The target was a PIN domain-containing protein from the TACK group of archaea, and the sequence used may represent a single domain of it. Its site lay mostly on helices, where a nonpolar patch was bordered by charged side chains, many of them acidic.

Target sequence: MIVDTTYLLPLARIRVRTDLLKMVVEGNVRRRVELGDIKVSAISLFELQAKASRLGIPPEYVVDAVSAVLDAFTVIPYYREDVVKMAHELNKRLNDYIDSVILATAVAQREPLVTEDGLVHALRETIRGEYGIEVLRYDDLVK

The binder was a helical miniprotein of 64 residues, which began as: MTKEERYRKYARLLSGPAKILFILAARDAKSPGFDAETFVNAVKDPESRERLRRLLEEYLEEEQ

Folding the sequences together gives this model.
Amino acid sequence: MIVDTTYLLPLARIRVRTDLLKMVVEGNVRRRVELGDIKVSAISLFELQAKASRLGIPPEYVVDAVSAVLDAFTVIPYYREDVVKMAHELNKRLNDYIDSVILATAVAQREPLVTEDGLVHALRETIRGEYGIEVLRYDDLVK
Amino acid sequence: MTKEERYRKYARLLSGPAKILFILAARDAKSPGFDAETFVNAVKDPESRERLRRLLEEYLEEEQ
């Protein structure tokens, strides 16, 4: 499955309500999800660093988080032809290129996307019908 | 060395899913009810899991 940047933030000491990775580690999930099943867009590493910088997170925590993502998860280049083409198409609806890249990555990989984004969820049935992928949120996965 | 500092040291020495586990363990090291064994048991690879157990045992011995 592809997870958006929100679920990576706790690795850099940024607190979020939707601490998916902790729940996966603890086995508190409704479906079979393991850390080895997690994929991310490389653009989420940039977004993580930028957010951590705005929040004044000590850089050593940010380095640890980025290193862990690179070591533990499948990281998909955002510059792949299939991702770029799909992201430009999706951006016409989303008007948010980073979210469009992340969703395009899920489409290109034929994987579910996990996101809390309200607009992506509002388009969930269209995304399922047109691109054949499921859009999930924290509450769909965590017991 | 605190639990947090030790878990960060372990995370830097490890690779793959184990790195995630010890980063989260370091974040939560001071929380009541934190259980590092839960994190270790989530690791599927038997060799990595056993290495993590030995690191945790090492830490517990040093605390004594």

All structures were computed, and each verdict rested on a prediction of the interface, with no affinity measured. Every variant was made from and compared with the working design, meaning the best design found up to that point.

The first replacement was arginine 27 to histidine, in the binder's second helix. The arginine had rested against target Arg13 and formed a salt bridge with Asp19, close to the like charge of Lys22. With this replacement applied, predicted binding was reduced. The variant could not be placed reliably on the target, which left the cause unclear, and the arginine stayed.

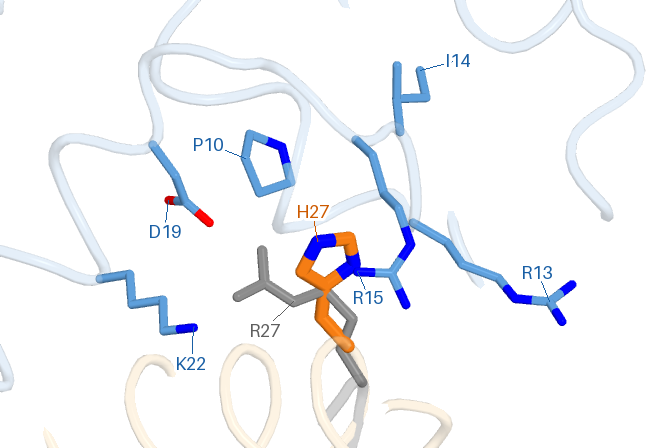
Arginine 27 (gray) to histidine (orange), with target residues including Arg13, Asp19 and Lys22 in blue. The close-ups each come from a single predicted structure, whose polar contacts are dashed; the description keeps to bonds found in a majority of the models.

In the first helix, glutamate 4 to proline removed a side chain that paired with target Arg13 and hydrogen-bonded to Tyr61. When proline was put into the binder, computed affinity rose sharply, and the variant became the working design. Pro4 nestled against target Pro58, Glu60 and Tyr61, while binder Tyr7 gained contact with target Tyr61 and Asp64, and binder Arg8 no longer lay near target Arg13. A nonpolar side chain probably seated this end of the helix better.

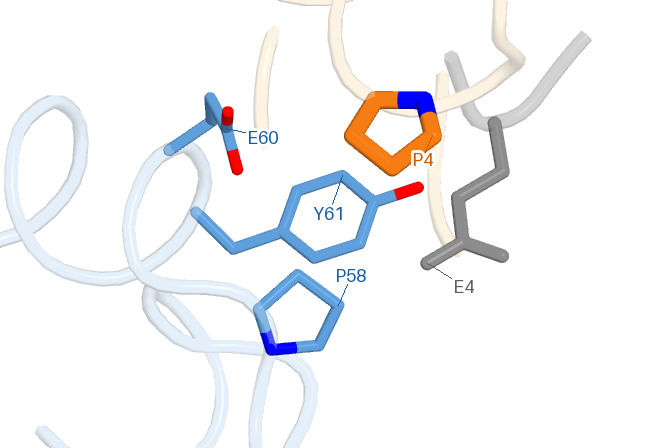
Glutamate 4 to proline beside target Pro58, Glu60 and Tyr61, with the earlier binder superimposed on the new pose.

Isoleucine 20 to phenylalanine altered a second-helix residue lodged among target Leu11, Leu35, Ala68, Ala72 and Phe73. Upon this replacement, the complex was predicted to form far less readily. No dependable binding arrangement emerged, perhaps because the rigid ring was too large for this nonpolar hollow.

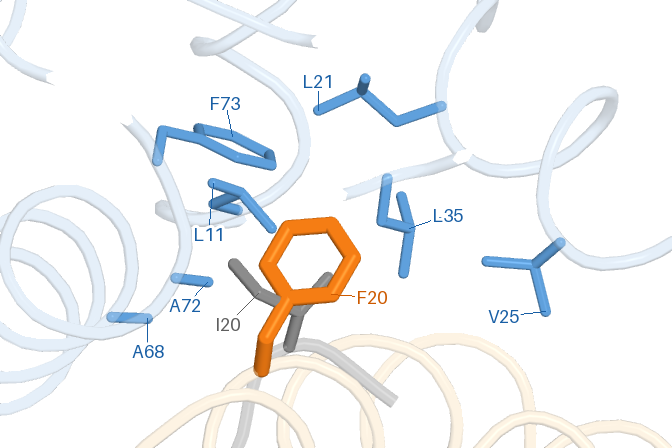
Isoleucine 20 to phenylalanine among target Leu11, Leu35, Ala68, Ala72 and Phe73.

One helical turn along, leucine 24 to lysine changed a residue that lay against target Leu11 and Leu21. With lysine in place, modelled binding was greatly weakened, and the binder's position became uncertain. The likely cost was that of drawing a charged group out of water and onto a hydrocarbon surface.

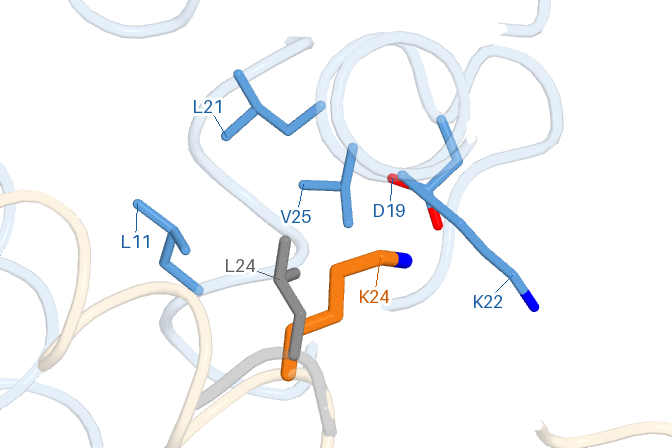
Leucine 24 to lysine near target Leu11 and Leu21, with the variant superimposed on the earlier pose.

Isoleucine 23 to valine trimmed a second-helix side chain that touched target Leu11. When valine was introduced, predicted affinity rose, and the replacement was carried forward. Val23 still touched Leu11, while binder Lys19 gained a salt bridge to target Asp64 and traded its hydrogen bond with Ser67 for packing. The smaller residue may have let its neighbours settle more favorably.

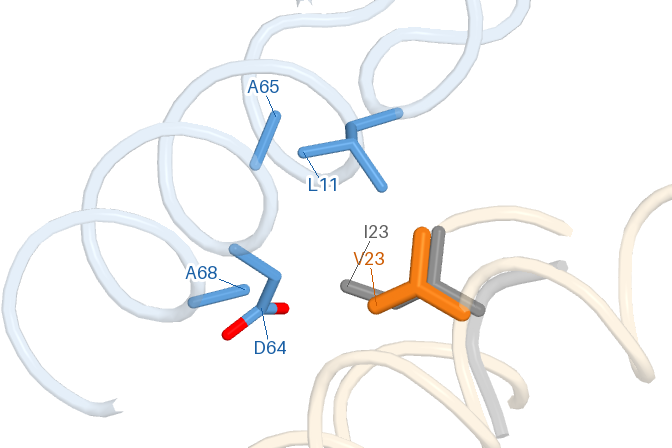
Isoleucine 23 to valine near target Leu11, Asp64, Ala65 and Ala68.

Serine 15 to alanine removed a hydroxyl from the loop between the first two helices, where the serine only grazed target Asp71. Upon this change, the modelled complex formed far less readily. Alanine grazed the same residue and no contact was lost, so the interface did not explain the result. The serine may have helped to shape the loop.

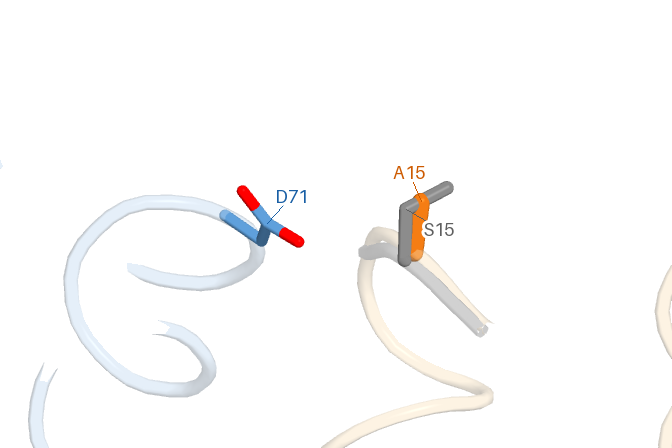
Serine 15 to alanine beside target Asp71.

Arginine 8 to histidine concerned a first-helix residue that lay across target Glu60 and Asp64, forming a salt bridge with the latter. With histidine there, predicted binding was enhanced, and this became the working design. His8 kept both packing contacts and hydrogen-bonded to Asp64, and binder Lys19 regained its hydrogen bond to target Ser67. A compact polar partner seemed to suit this acidic surface better than a long charged one.

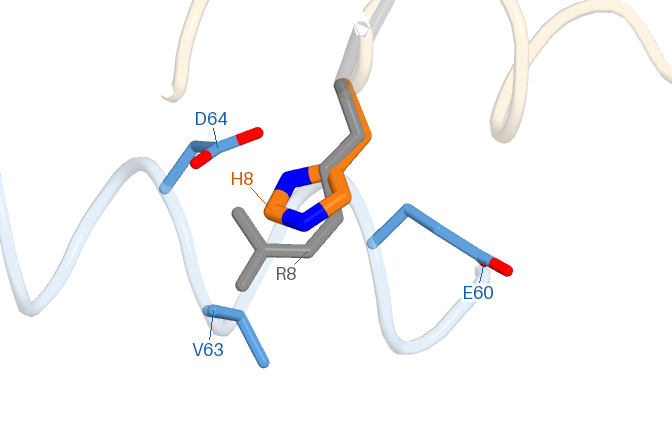
Arginine 8 to histidine near target Glu60, Val63 and Asp64.

Aspartate 28 to glutamate lengthened a second-helix side chain that was paired with target Lys22. When glutamate was put in, computed affinity fell. The salt bridge survived, but the longer side chain approached target Asp19, and binder Ile20 lost contact with target Leu35. Repulsion between the acids, or the looser packing, may have been responsible.

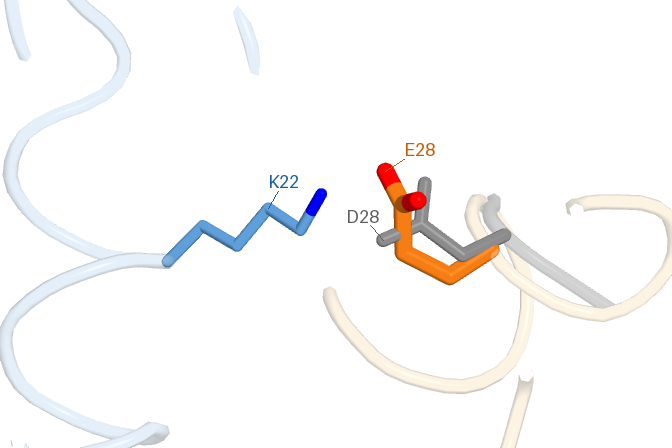
Aspartate 28 to glutamate beside target Lys22.

Arginine 27 to leucine exchanged the partner of target Arg13 and Asp19 for a nonpolar residue. Upon this replacement, the complex was expected to form less readily. Leucine met target Pro10 and Arg13 and made a backbone hydrogen bond to Arg15, but the salt bridge disappeared, as did the contact between binder Ile20 and target Leu35. These mixed changes pointed to no single cause.

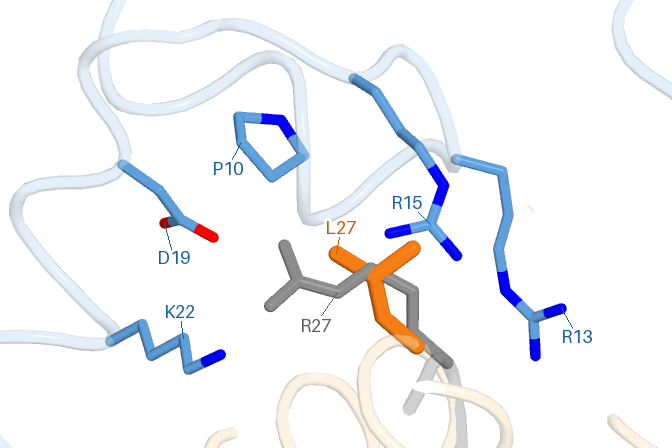
Arginine 27 to leucine near target Pro10, Arg13, Arg15 and Asp19.

Histidine 8 to phenylalanine swapped the ring that touched target Glu60 and hydrogen-bonded to Asp64 for a nonpolar one. With this applied, predicted binding was greatly reduced. Phe8 lay against target Glu60, Tyr61 and Asp64 without the hydrogen bond, and binder Pro4 lost its contacts. Since arginine and histidine had both engaged Asp64 through polar groups, the position probably called for such a partner.

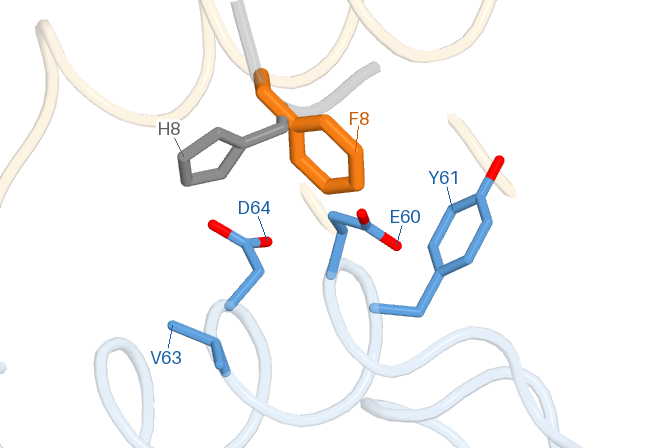
Histidine 8 to phenylalanine near target Glu60, Tyr61 and Asp64.

Lysine 44 to histidine altered a loop residue beyond the third helix that formed a salt bridge with target Glu34. When histidine was introduced, computed affinity held about level, and the working design was unchanged. His44 scarcely reached Glu34, suggesting that the ion pair had contributed little, as is common for those exposed to water.

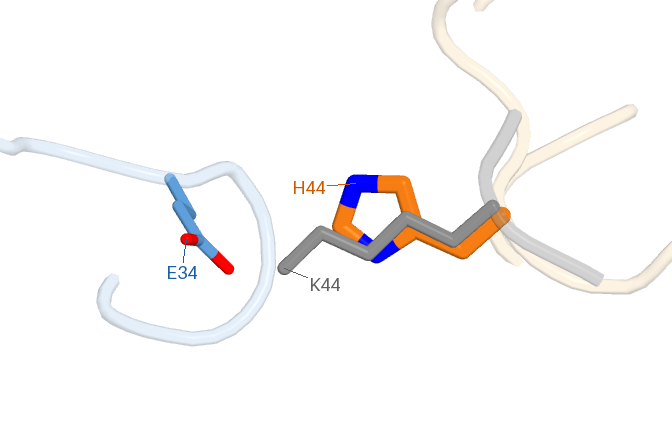
Lysine 44 to histidine beside target Glu34.

The next variant combined isoleucine 20 to leucine with arginine 27 to alanine. The isoleucine had occupied the nonpolar hollow, and the arginine had lain among target Arg13, Asp19 and Lys22. Upon the two replacements, the modelled complex formed more readily, and both were carried forward. Leu20 kept the same partners, while Ala27 only brushed target Pro10 and Arg13, giving up both the salt bridge and the nearby like charge. Binder Gly16 gained a backbone hydrogen bond to target Asp71, binder Leu21 reached target Leu35, and binder Val23 reached target Asp64. The helix may have sat more snugly, but neither replacement could be credited alone.

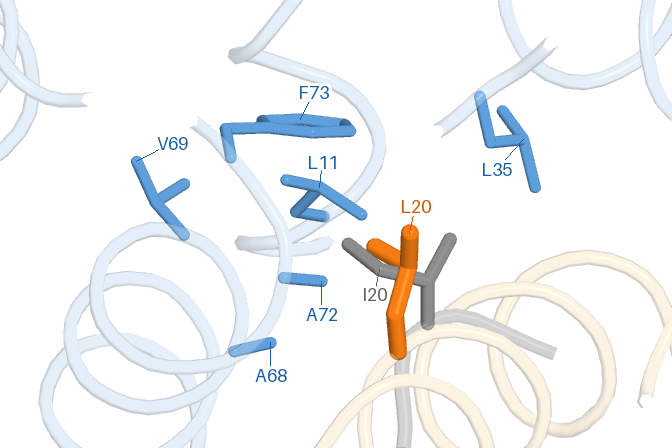
Isoleucine 20 to leucine among target Leu11, Leu35, Ala68, Ala72 and Phe73.

Aspartate 28 to phenylalanine removed an acid that paired with target Lys22 and now also lay near Glu26. With the ring in place, predicted binding was roughly maintained, and the aspartate stayed. Phe28 rested on target Pro10, Asp19 and Lys22, so added packing and relief from repulsion may have offset the lost salt bridge.

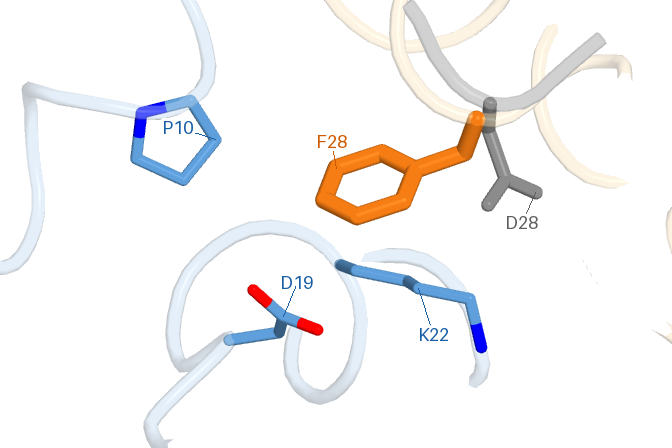
Aspartate 28 to phenylalanine near target Pro10, Asp19 and Lys22.

Glutamate 5 to phenylalanine changed a first-helix acid lying near target Glu60. When phenylalanine was put in, expected affinity hardly moved, and the variant was not adopted. The ring made only glancing contact with Glu60, and the original closeness of like charges had apparently cost little.

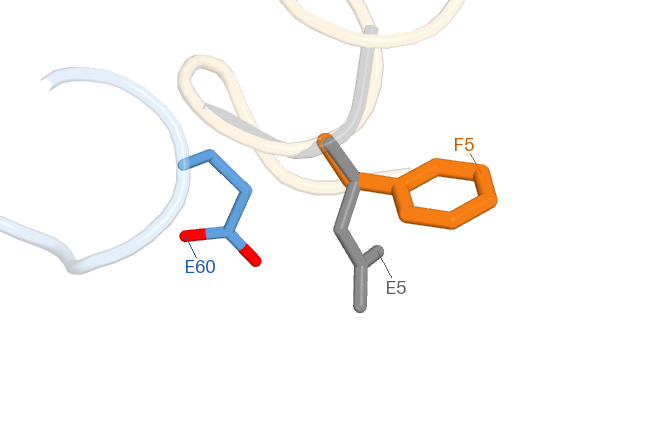
Glutamate 5 to phenylalanine beside target Glu60.

Alanine 11 to histidine enlarged a first-helix residue that sat against target Asp64. Upon this replacement, the complex was predicted to form less readily. His11 hydrogen-bonded to both the side chain and backbone of Asp64, but binder Lys19 and Val23 lost contact with that residue, the lysine turning to target Asp71. The new bonds seemed to come at the expense of a better arrangement.

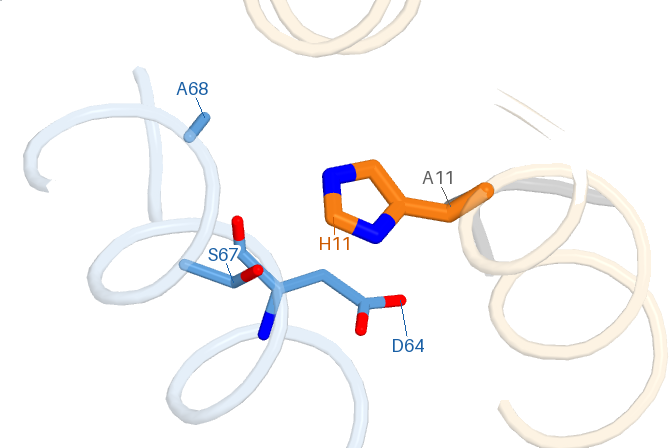
Alanine 11 to histidine near target Asp64, Ser67 and Ala68.

Leucine 14 to glycine removed a loop side chain that only skimmed target Asp71. With glycine there, modelled binding was much weaker. Gly14 made no lasting contact, and the recent gains at binder Gly16, Leu21 and Val23 were undone. The leucine had probably braced the binder's own structure, which flexible glycine would do poorly.

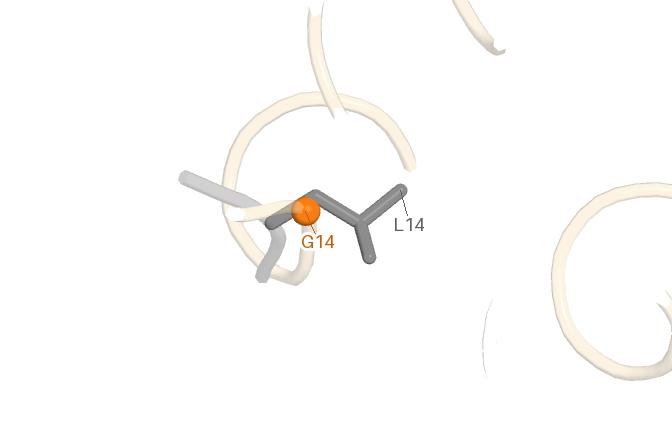
Leucine 14 to glycine, with no target residue near enough to be shown.

Tyrosine 7 to phenylalanine took the hydroxyl from a first-helix ring lying against target Tyr61 and Asp64. When this change was made, predicted affinity held, and the tyrosine was retained. Phe7 kept both contacts, implying that the hydroxyl added little.

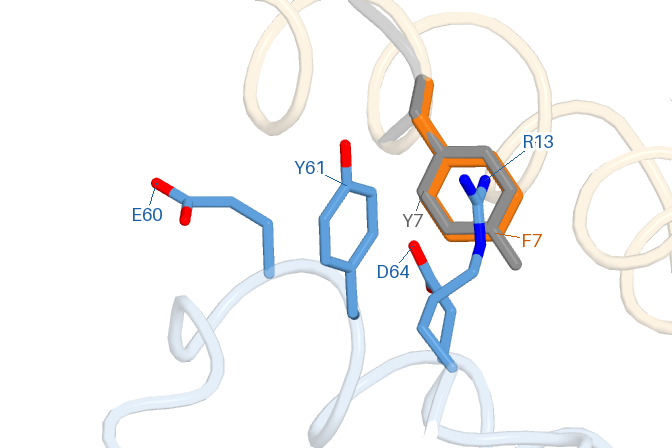
Tyrosine 7 to phenylalanine near target Arg13, Glu60, Tyr61 and Asp64.

Proline 4 to leucine was paired with alanine 27 to lysine. The proline had rested on target Pro58, Glu60 and Tyr61, whereas the alanine hardly met Pro10 and Arg13. Upon both replacements, the computed complex formed about as readily, and neither was kept. Leu4 preserved the proline's contacts. Lys27 lay against target Pro10 and Arg13 and paired with Asp19, but binder Lys19 lost its salt bridge to target Asp64. Gains and losses may have cancelled, although the separate effects were unknown.

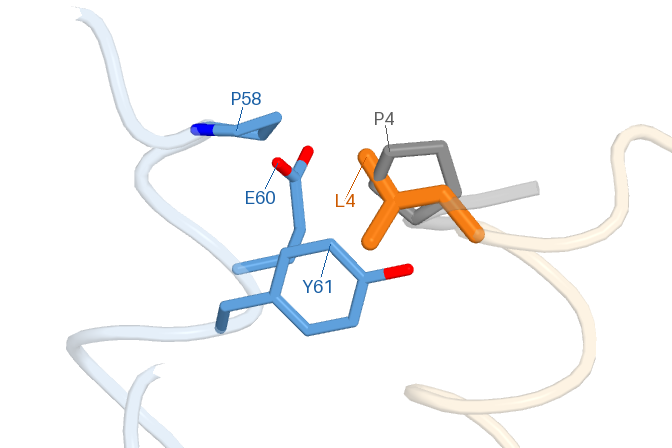
Proline 4 to leucine beside target Pro58, Glu60 and Tyr61.

Glutamate 5 to lysine came together with lysine 19 to tyrosine. The glutamate had lain near target Glu60, while the lysine, in the second helix, paired with target Asp64, hydrogen-bonded to Ser67 and touched Ala68. With both applied, predicted binding was greatly reduced. Lys5 found no steady partner. Tyr19 hydrogen-bonded to Asp64 and lay over Ser67 and Ala68, but binder His8 lost its hydrogen bond to Asp64 and its contact with Glu60, and binder Ala11 parted from Asp64. Disruption around that target aspartate was a plausible cause, though neither replacement was tested alone.

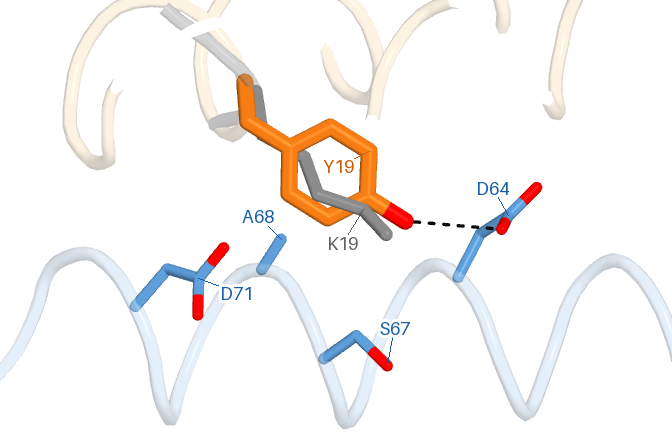
Lysine 19 to tyrosine near target Asp64, Ser67, Ala68 and Asp71.

The best design overall carried glutamate 4 to proline, arginine 8 to histidine, isoleucine 20 to leucine, isoleucine 23 to valine and arginine 27 to alanine. Its interface was modelled with confidence, and its predicted binding was far better than that of the starting design.

Final sequence: MTKPERYHKYARLLSGPAKLLFVLAAADAKSPGFDAETFVNAVKDPESRERLRRLLEEYLEEEQ

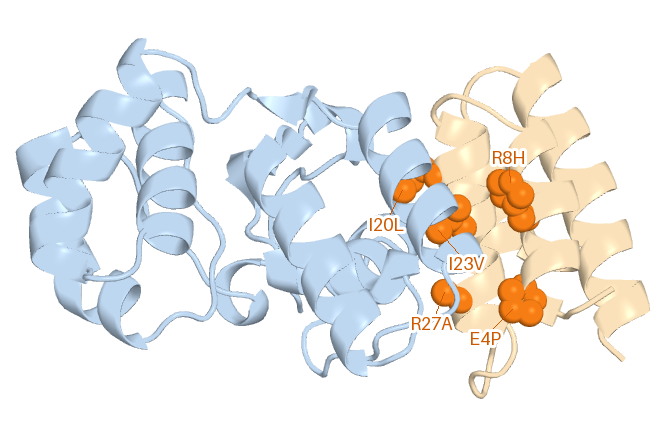
The whole final complex, with the target in pale blue, the binder in pale orange and the side chains that differ from the start as orange spheres.

The predictions favored a binder whose second helix laid aliphatic side chains on the target's nonpolar patch. Binder Leu20 filled the hollow formed by target Leu11, Leu35, Ala68, Ala72 and Phe73, flanked by binder Leu21, Leu24 and the compact Val23, while Thr38 and Phe39 of the third helix covered target Val25. An aromatic ring at position 20 or a lysine at 24 was strongly disfavored.

Along the first helix, the predictions preferred a nonpolar residue such as proline at position 4, against target Pro58, Glu60 and Tyr61, and accepted either tyrosine or phenylalanine at 7. Target Asp64 was best served by a compact hydrogen-bonding residue at binder position 8, a small one at 11 and lysine at 19, and variants that crowded this group fared worse even when they made new hydrogen bonds. Outlying salt bridges from binder positions 27, 28 and 44 appeared dispensable in some settings, although histidine or leucine at 27 and glutamate at 28 were unfavorable. The predictions also favored keeping the binder's Leu14 and Ser15, loop residues that scarcely met the target yet were costly to replace.